# Editing a minibinder against a winged helix-turn-helix transcriptional regulator

The target was a winged helix-turn-helix transcriptional regulator, a member of a family of DNA-binding proteins.

Target sequence: MNVYILYMEADRSIFVETFGGAPYVRVLDFLLTFRDFDYSKSQVAKEAGVARATIEKIWKTLLNKGFIAKTRIIGRATMYKLNTKNPEIKALLELDFKISQAKTEEAFNKDKQKILA

The binder was a helical minibinder of 64 residues.

Starting sequence: NKKEIKKELKSLESTLKEYYSKYKEIFVEKLGYTEEEFEKYFYTDIDHVRLIMRRYKELEKKLQ

Computed backbone of the complex, before any changes:
């Protein structure tokens, strides 16, 4: 069993459950979930369970698309944050919330039906 | 370092407040849950809340 299989079987977000647990999606999921703080590339790789070589490609893509932005430097580490001013990121945040809302409403409705039955 | 951990903890609290307001509007105001029912489920059954709380607890341990 490799790291990717363990990550997919753990307490996954609805975003990963919906779109699959490919490294790019896992990185986006972390950034969308923890959007109010900045992180180093290495921190994101560790938390999303993504290999060092793989995160290099993903990071270049995120920067090129304007999905993340540099915030500050702490020692030797450059910190980055989800660019919540980017219209595509705003759409992803809204999608992520709506997917989570729909699943939560479904679960609560099933609980109400059980109670009334 | 502890200063950065405390900053992240505050950011997680801010995100939780945002989710609390959004989900309260849906479940209490639209779906008719009592605030007590909502409070019971908010911290256990909402995906993003569970993930944020897990990281919150992880970071609290690092302040030891």
């Amino acid at each position: 069993m490799n790291v990717y299989i363990l990550y997919m079987e753990a307490d996954r977000s609805i975003f990963v459950e919906t779109f699959g647990g490919a490294p790019y999606v896992r990185v986006l999921d972390f950034l969308l979930t923890f959007r109010d703080f900045d992180y180093s590339k290495s921190q994101v790789a560790k938390e999303a369970g993504v290999a060092r070589a793989t995160i290099e490609k993903i990071w270049k893509t995120l920067l090129n698309k304007g999905f993340i932005a540099k915030t500050r430097i702490i020692g030797r580490a450059t910190m980055y944050k989800l660019n919540t001013k980017n219209p595509e990121i705003k759409a992803l945040l809204e999608l992520d919330f709506k997917i989570s809302q729909a699943k939560t409403e479904e679960a609560f409705n099933k609980d109400k039906q059980k109670i009334l039955a | 370092n502890k200063k950065e951990i405390k900053k992240e903890l505050k950011s997680l609290e801010s995100t939780l407040k945002e989710y609390y307001s959004k989900y309260k509007e849906i479940f209490v105001e639209k779906l008719g849950y009592t605030e007590e029912e909502f409070e019971k489920y908010f911290y256990t059954d909402i995906d993003h809340v569970r993930l944020i709380m897990r990281r919150y607890k992880e970071l609290e341990k690092k302040l030891q």

The site included a target loop carrying aromatic F34, F37 and Y39 alongside charged R35 and D36, and a helical face running from about E94 to K112. Target residues D11 to I14, T33, E47, R72 and I74 also contributed. All structures were modelled, and computation rather than experiment decided whether an edit strengthened binding, weakened it or left it unchanged. Each design was made from, and compared with, the running best, initially the starting sequence.

## Design 1: I52T

Binder I52, in helix 3, only grazed target T33 and F34. Replacing it with threonine was predicted to destabilize the complex greatly, and the edit was dropped. The variant could not be placed reliably on the target. Such light contacts do not explain the loss, although isoleucine may have supported the binder's own packing.

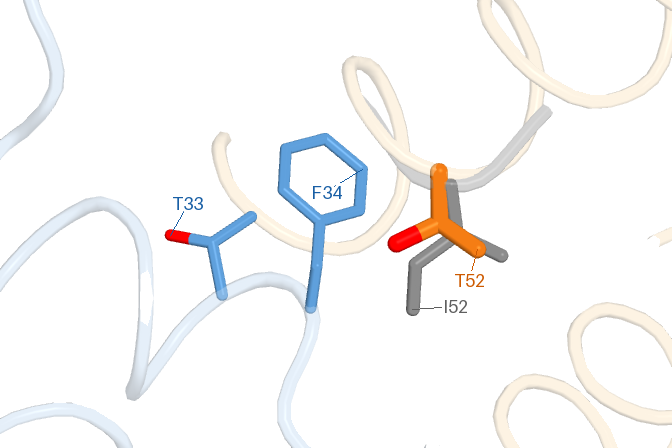
Binder edit I52T beside target T33 and F34, with the old side chain gray, the new one orange and target residues blue. Only one of the repeated predictions is pictured each time, with dashes for its possible hydrogen bonds; only those that persist from model to model count as bonds in the text.

## Design 2: Y23N

In helix 1, binder Y23 rested against target F97 and Q101 and hydrogen-bonded to S100. With asparagine there, computed binding went down sharply, so tyrosine stayed. No dependable bound structure emerged. Asparagine can form hydrogen bonds, but it probably lacked the reach and broad surface that let the ring cover this target helix.

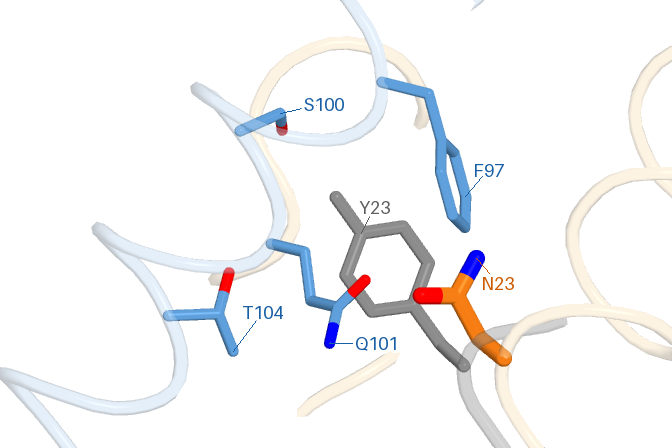
Binder edit Y23N with target F97, S100, Q101 and T104.

## Design 3: L51N+R55M

Both edits lay in helix 3, where binder L51 touched target S13 and T33, and binder R55 lay against target F34 and formed a salt bridge with E47. The pair was strongly disfavored by the calculation and discarded. The binding geometry was uncertain. Losing either leucine's nonpolar surface or arginine's positive charge could have been responsible.

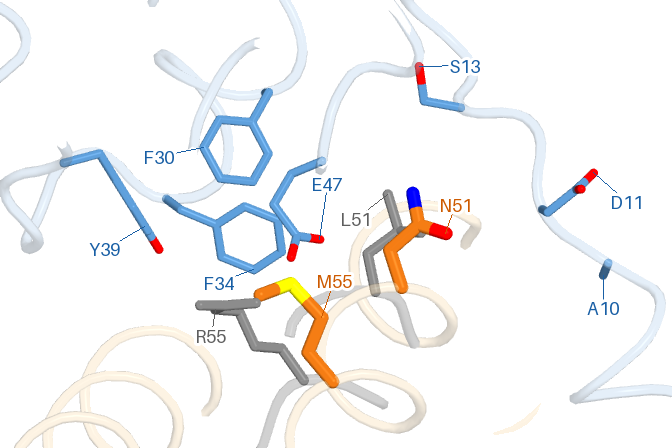
Binder edits L51N+R55M near target D11, S13, F34 and E47.

## Design 4: K7L

Binder K7, in helix 1, contacted target F37 but also sat near the like charge of target R72. Predicted binding was stronger with leucine, and this design became the running best. L7 kept the contact with target F37. The likely benefit was that leucine preserved a hydrocarbon surface against the ring while removing the electrostatic repulsion.

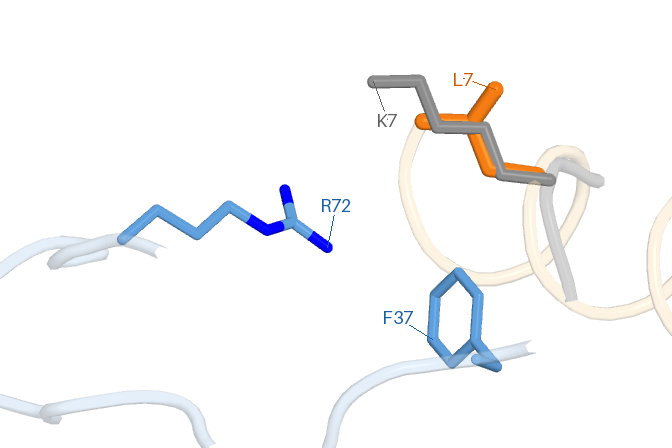
Binder edit K7L with target F37 and R72.

## Design 5: R54Y

Binder R54, in helix 3, lay against target D11 and formed a salt bridge with it. Tyrosine gave much lower predicted affinity and was not kept. Y54 hardly reached target D11. Elsewhere, binder D47 gained a salt bridge with target K103 but lost its packing against I14 and its hydrogen bond to S100, and binder E58 no longer sat near the like charge of target E47. The lost charge pairing at position 54 probably outweighed any compensation.

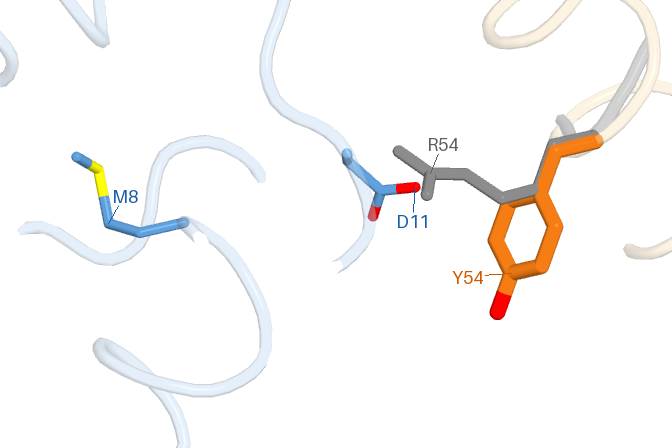
Binder edit R54Y with target M8 and D11.

## Design 6: L7V+E8D

These edits shortened neighboring side chains in helix 1. Binder L7 and E8 both touched target F37, and E8 also met target Y39 through packing and a hydrogen bond. Computed binding fell steeply, leaving the K7L design as the running best. The model offered no trustworthy placement. Both edits conserved chemical character, which suggests that reach mattered, although valine and aspartate also form helices less readily.

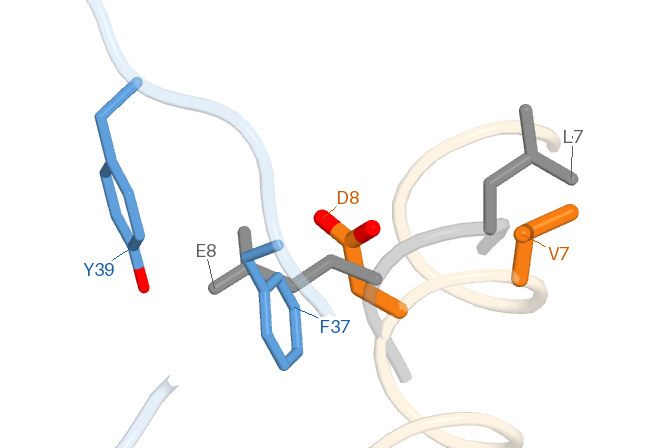
Binder edits L7V+E8D with target F37 and Y39.

## Design 7: E8F+S11N

Binder E8 contacted target F37 and Y39, while binder S11, a turn along helix 1, sat against target D36 and F37. Phenylalanine and asparagine together were predicted to destabilize the complex severely, and neither was retained. Their contacts could not be established. Phenylalanine cannot reproduce the hydrogen bond to target Y39, and asparagine may have crowded the loop, but the effects were not separated.

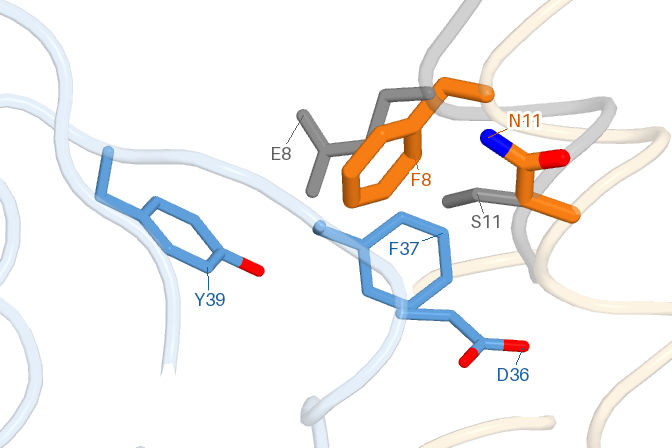
Binder edits E8F+S11N with target D36, F37 and Y39.

## Design 8: Y33F

Binder Y33, in the loop after helix 1, lay against target F108 and K112 and hydrogen-bonded to N109. Phenylalanine removed only its hydroxyl group. Predicted binding was far weaker, so tyrosine remained. Although the variant had no well-defined bound position, the result suggests that the hydroxyl mattered, plausibly through its bond to target N109.

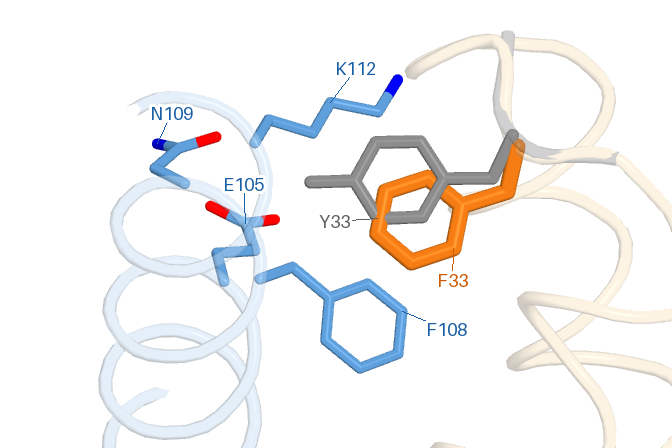
Binder edit Y33F, overlaid on the earlier design's pose, with target E105, F108, N109 and K112.

## Design 9: L51Y

In the running best, binder L51 touched target D11, S13 and T33 from helix 3. Tyrosine was disfavored by the calculation and set aside. Y51 kept those contacts and added hydrogen bonds to the target backbone at D11, R12 and S13, while binder D47 gained a salt bridge with target K103. However, binder Y19, F27 and D47 lost their packing against target F97, F108 and I14, respectively. Accommodating the larger ring may have shifted the binder, trading local bonds for a poorer overall fit.

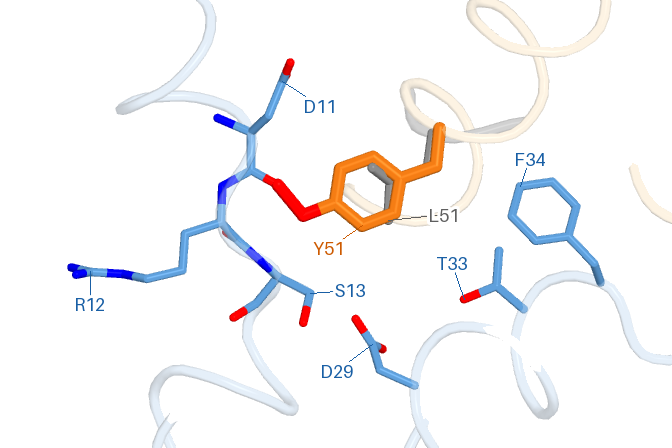
Binder edit L51Y near target D11, R12, S13 and T33.

## Design 10: E8M+E18L

Two glutamates in helix 1 became nonpolar. Binder E8 had touched target F37 and hydrogen-bonded to Y39, and binder E18 had formed a salt bridge with target R35 near the like charge of D36. Predicted affinity was much lower, and both glutamates stayed. No reliable complex was obtained. Losing the hydrogen bond, the salt bridge or both probably cost more than any relief of repulsion returned.

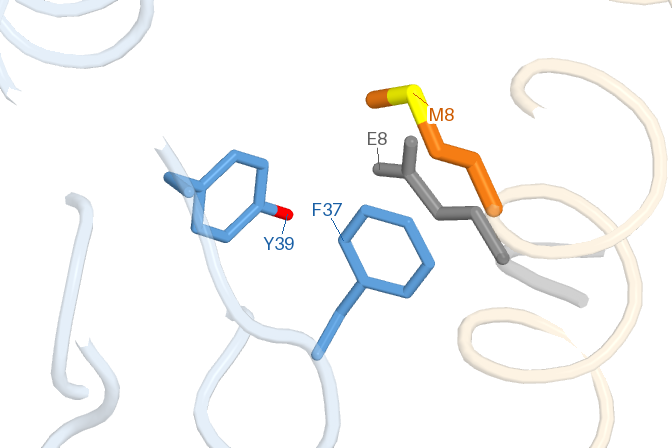
Binder edit E8M with target F37 and Y39.

## Design 11: H48Y

Binder H48, early in helix 3, contacted target T33 and hydrogen-bonded to D96. Substituting tyrosine sent computed binding far down, and histidine was retained. The variant's placement was unresolved. The longer side chain may have been unable to fit while keeping a hydrogen bond to target D96.

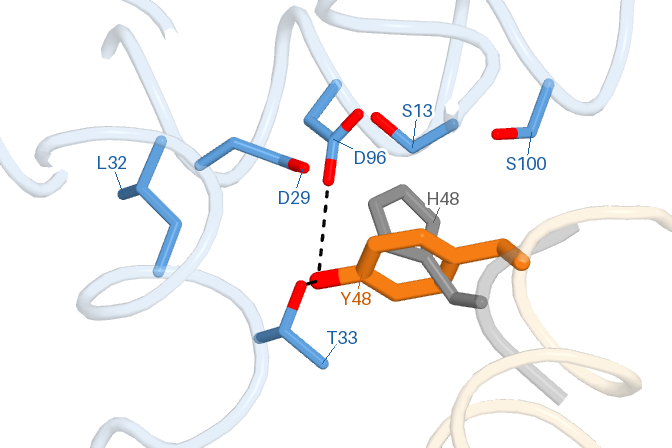
Binder edit H48Y near target T33, D96 and S100.

## Design 12: E4A

Near the start of helix 1, binder E4 formed a salt bridge with target R72 and rested on I74. The calculation strongly disfavored alanine, which was not carried forward. A4 lost both interactions and merely brushed target F37. Binder L7, F27 and D47 also lost packing against target F37, F108 and I14, respectively, while D47 paired with target K103 but approached the like charge of target E17. The original salt bridge probably helped anchor this end of the helix.

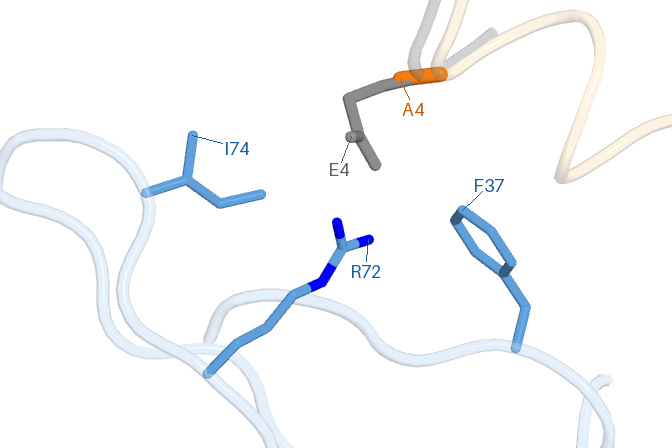
Binder edit E4A with target F37, R72 and I74.

## Design 13: Y41W+I46T

Binder Y41, in helix 2, lay against target F108 and hydrogen-bonded to D111. Binder I46, in the following loop, touched target T104. With tryptophan and threonine in their places, predicted binding was much weaker, and the running best still carried only K7L. The new contacts were too uncertain to interpret. A bulkier ring without the hydroxyl, reduced loop packing, or both could have contributed.

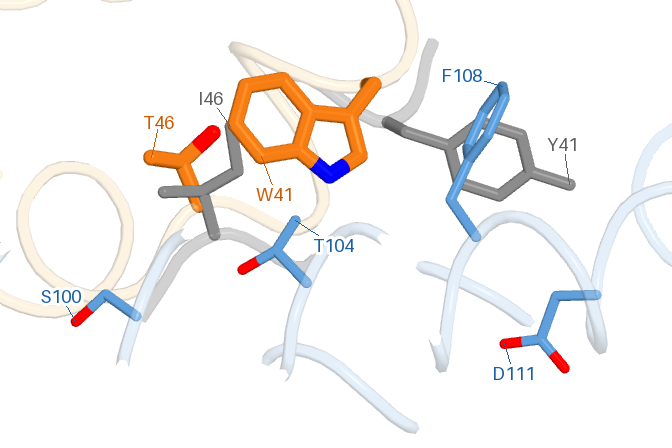
Binder edits Y41W+I46T with target S100, T104, F108 and D111.

## Design 14: I46N

Binder I46, the loop residue packed against target T104, was changed to asparagine. This edit was predicted to stabilize the complex and joined K7L in the running best. N46 hydrogen-bonded to target T104, although binder H48 lost contact with target T33. Threonine offers a hydroxyl as well as a methyl group, and the amide probably had suitable geometry to use it. Threonine at binder position 46 had been tested only alongside Y41W, so its own effect remained unknown.

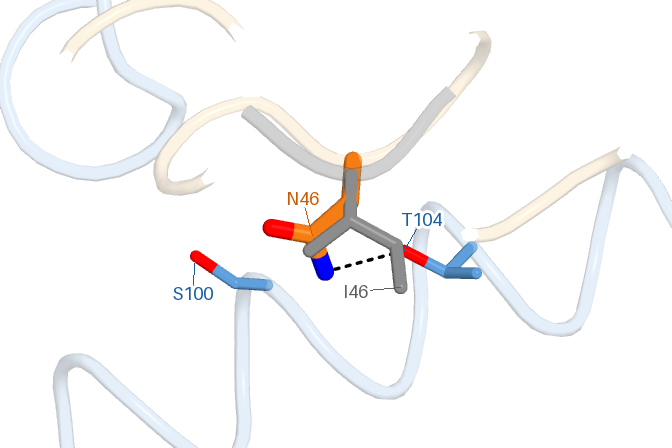
Binder edit I46N with target S100 and T104.

## Design 15: H48Q+I52W

In helix 3, binder H48 now lay against target D96 and hydrogen-bonded to it and to S100, while binder I52 only skimmed target T33 and F34. Introducing glutamine and tryptophan lowered predicted affinity greatly, and the pair was dropped. No convincing bound arrangement was found. Glutamine may have missed histidine's bonding geometry, or tryptophan may have disturbed packing that suited isoleucine.

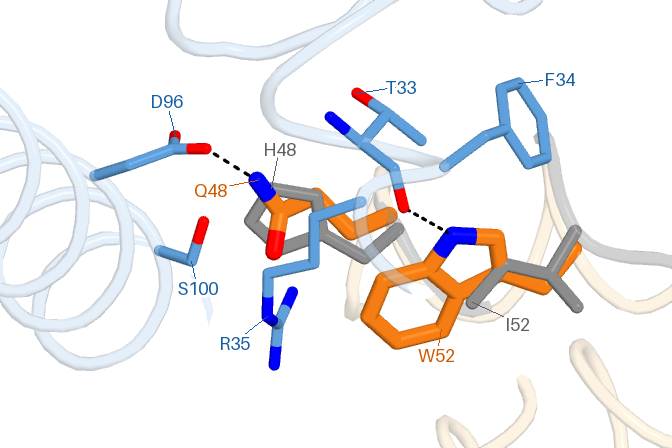
Binder edits H48Q+I52W with target T33, F34, R35, D96 and S100.

## Design 16: S11A+K22R

In helix 1, binder S11 sat against target D36 and F37, and binder K22 against target F97. Computed binding went up with alanine and arginine, and both entered the running best. A11 preserved serine's contacts, while R22 stayed against target F97 and added a salt bridge with E94. The new charge pair and alanine's preference for helices were both plausible causes, but neither edit was tested alone.

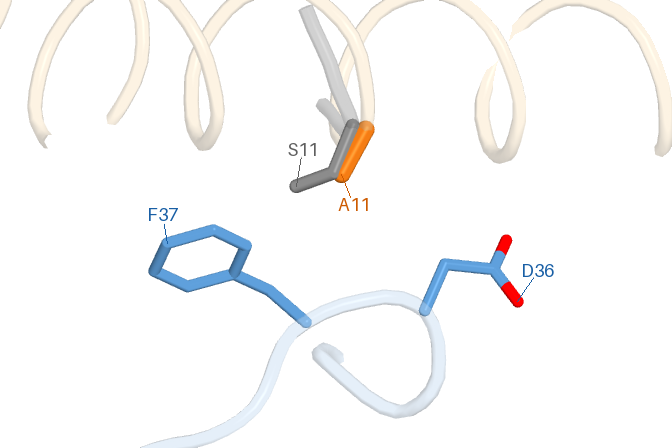
Binder edit S11A with target D36 and F37.

## K7L+S11A+K22R+I46N

The best design overall combined these four edits. Its predicted binding was far stronger than that of the starting design, and its interface was modelled with confidence.

Final sequence: NKKEIKLELKALESTLKEYYSRYKEIFVEKLGYTEEEFEKYFYTDNDHVRLIMRRYKELEKKLQ

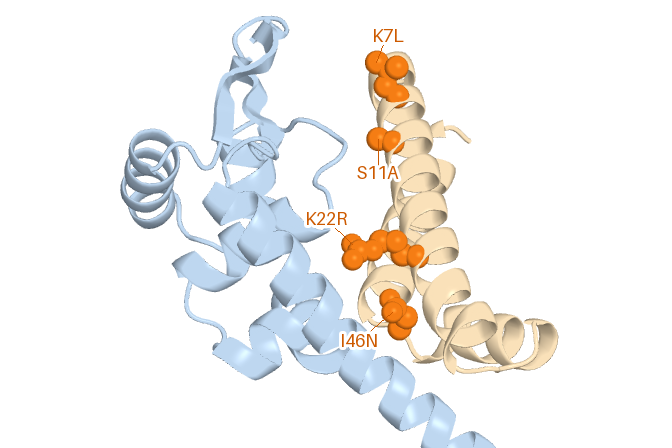
The final complex, with the target pale blue, the binder pale orange and side chains that differ from the start as orange spheres.

## What the predictions favor for this target

Along binder helix 1, the predictions favored leucine at position 7, against target F37 and uncharged beside R72. They also favored a small side chain at 11 combined with arginine at 22. Complementary charges recurred across the modelled interface: binder E4, E18, R22, R54 and R55 paired with target R72, R35, E94, D11 and E47, respectively. Single edits supported E4 and R54 most directly, whereas evidence for the others, and for glutamate at 8, came from paired edits.

Against the long target helix, the calculation preferred tyrosines at binder positions 23 and 33, asparagine at 46 and histidine at 48, all able to form hydrogen bonds. At binder positions 51 and 52, it preferred the medium-sized aliphatic residues leucine and isoleucine.

The predictions argued against breaking salt bridges, stripping hydrogen-bonding groups and placing larger rings at binder positions 48 or 51. They also cautioned against assuming that a conservative edit, or one at a lightly contacting position, would be harmless. An added local bond was worth judging together with the packing it cost elsewhere.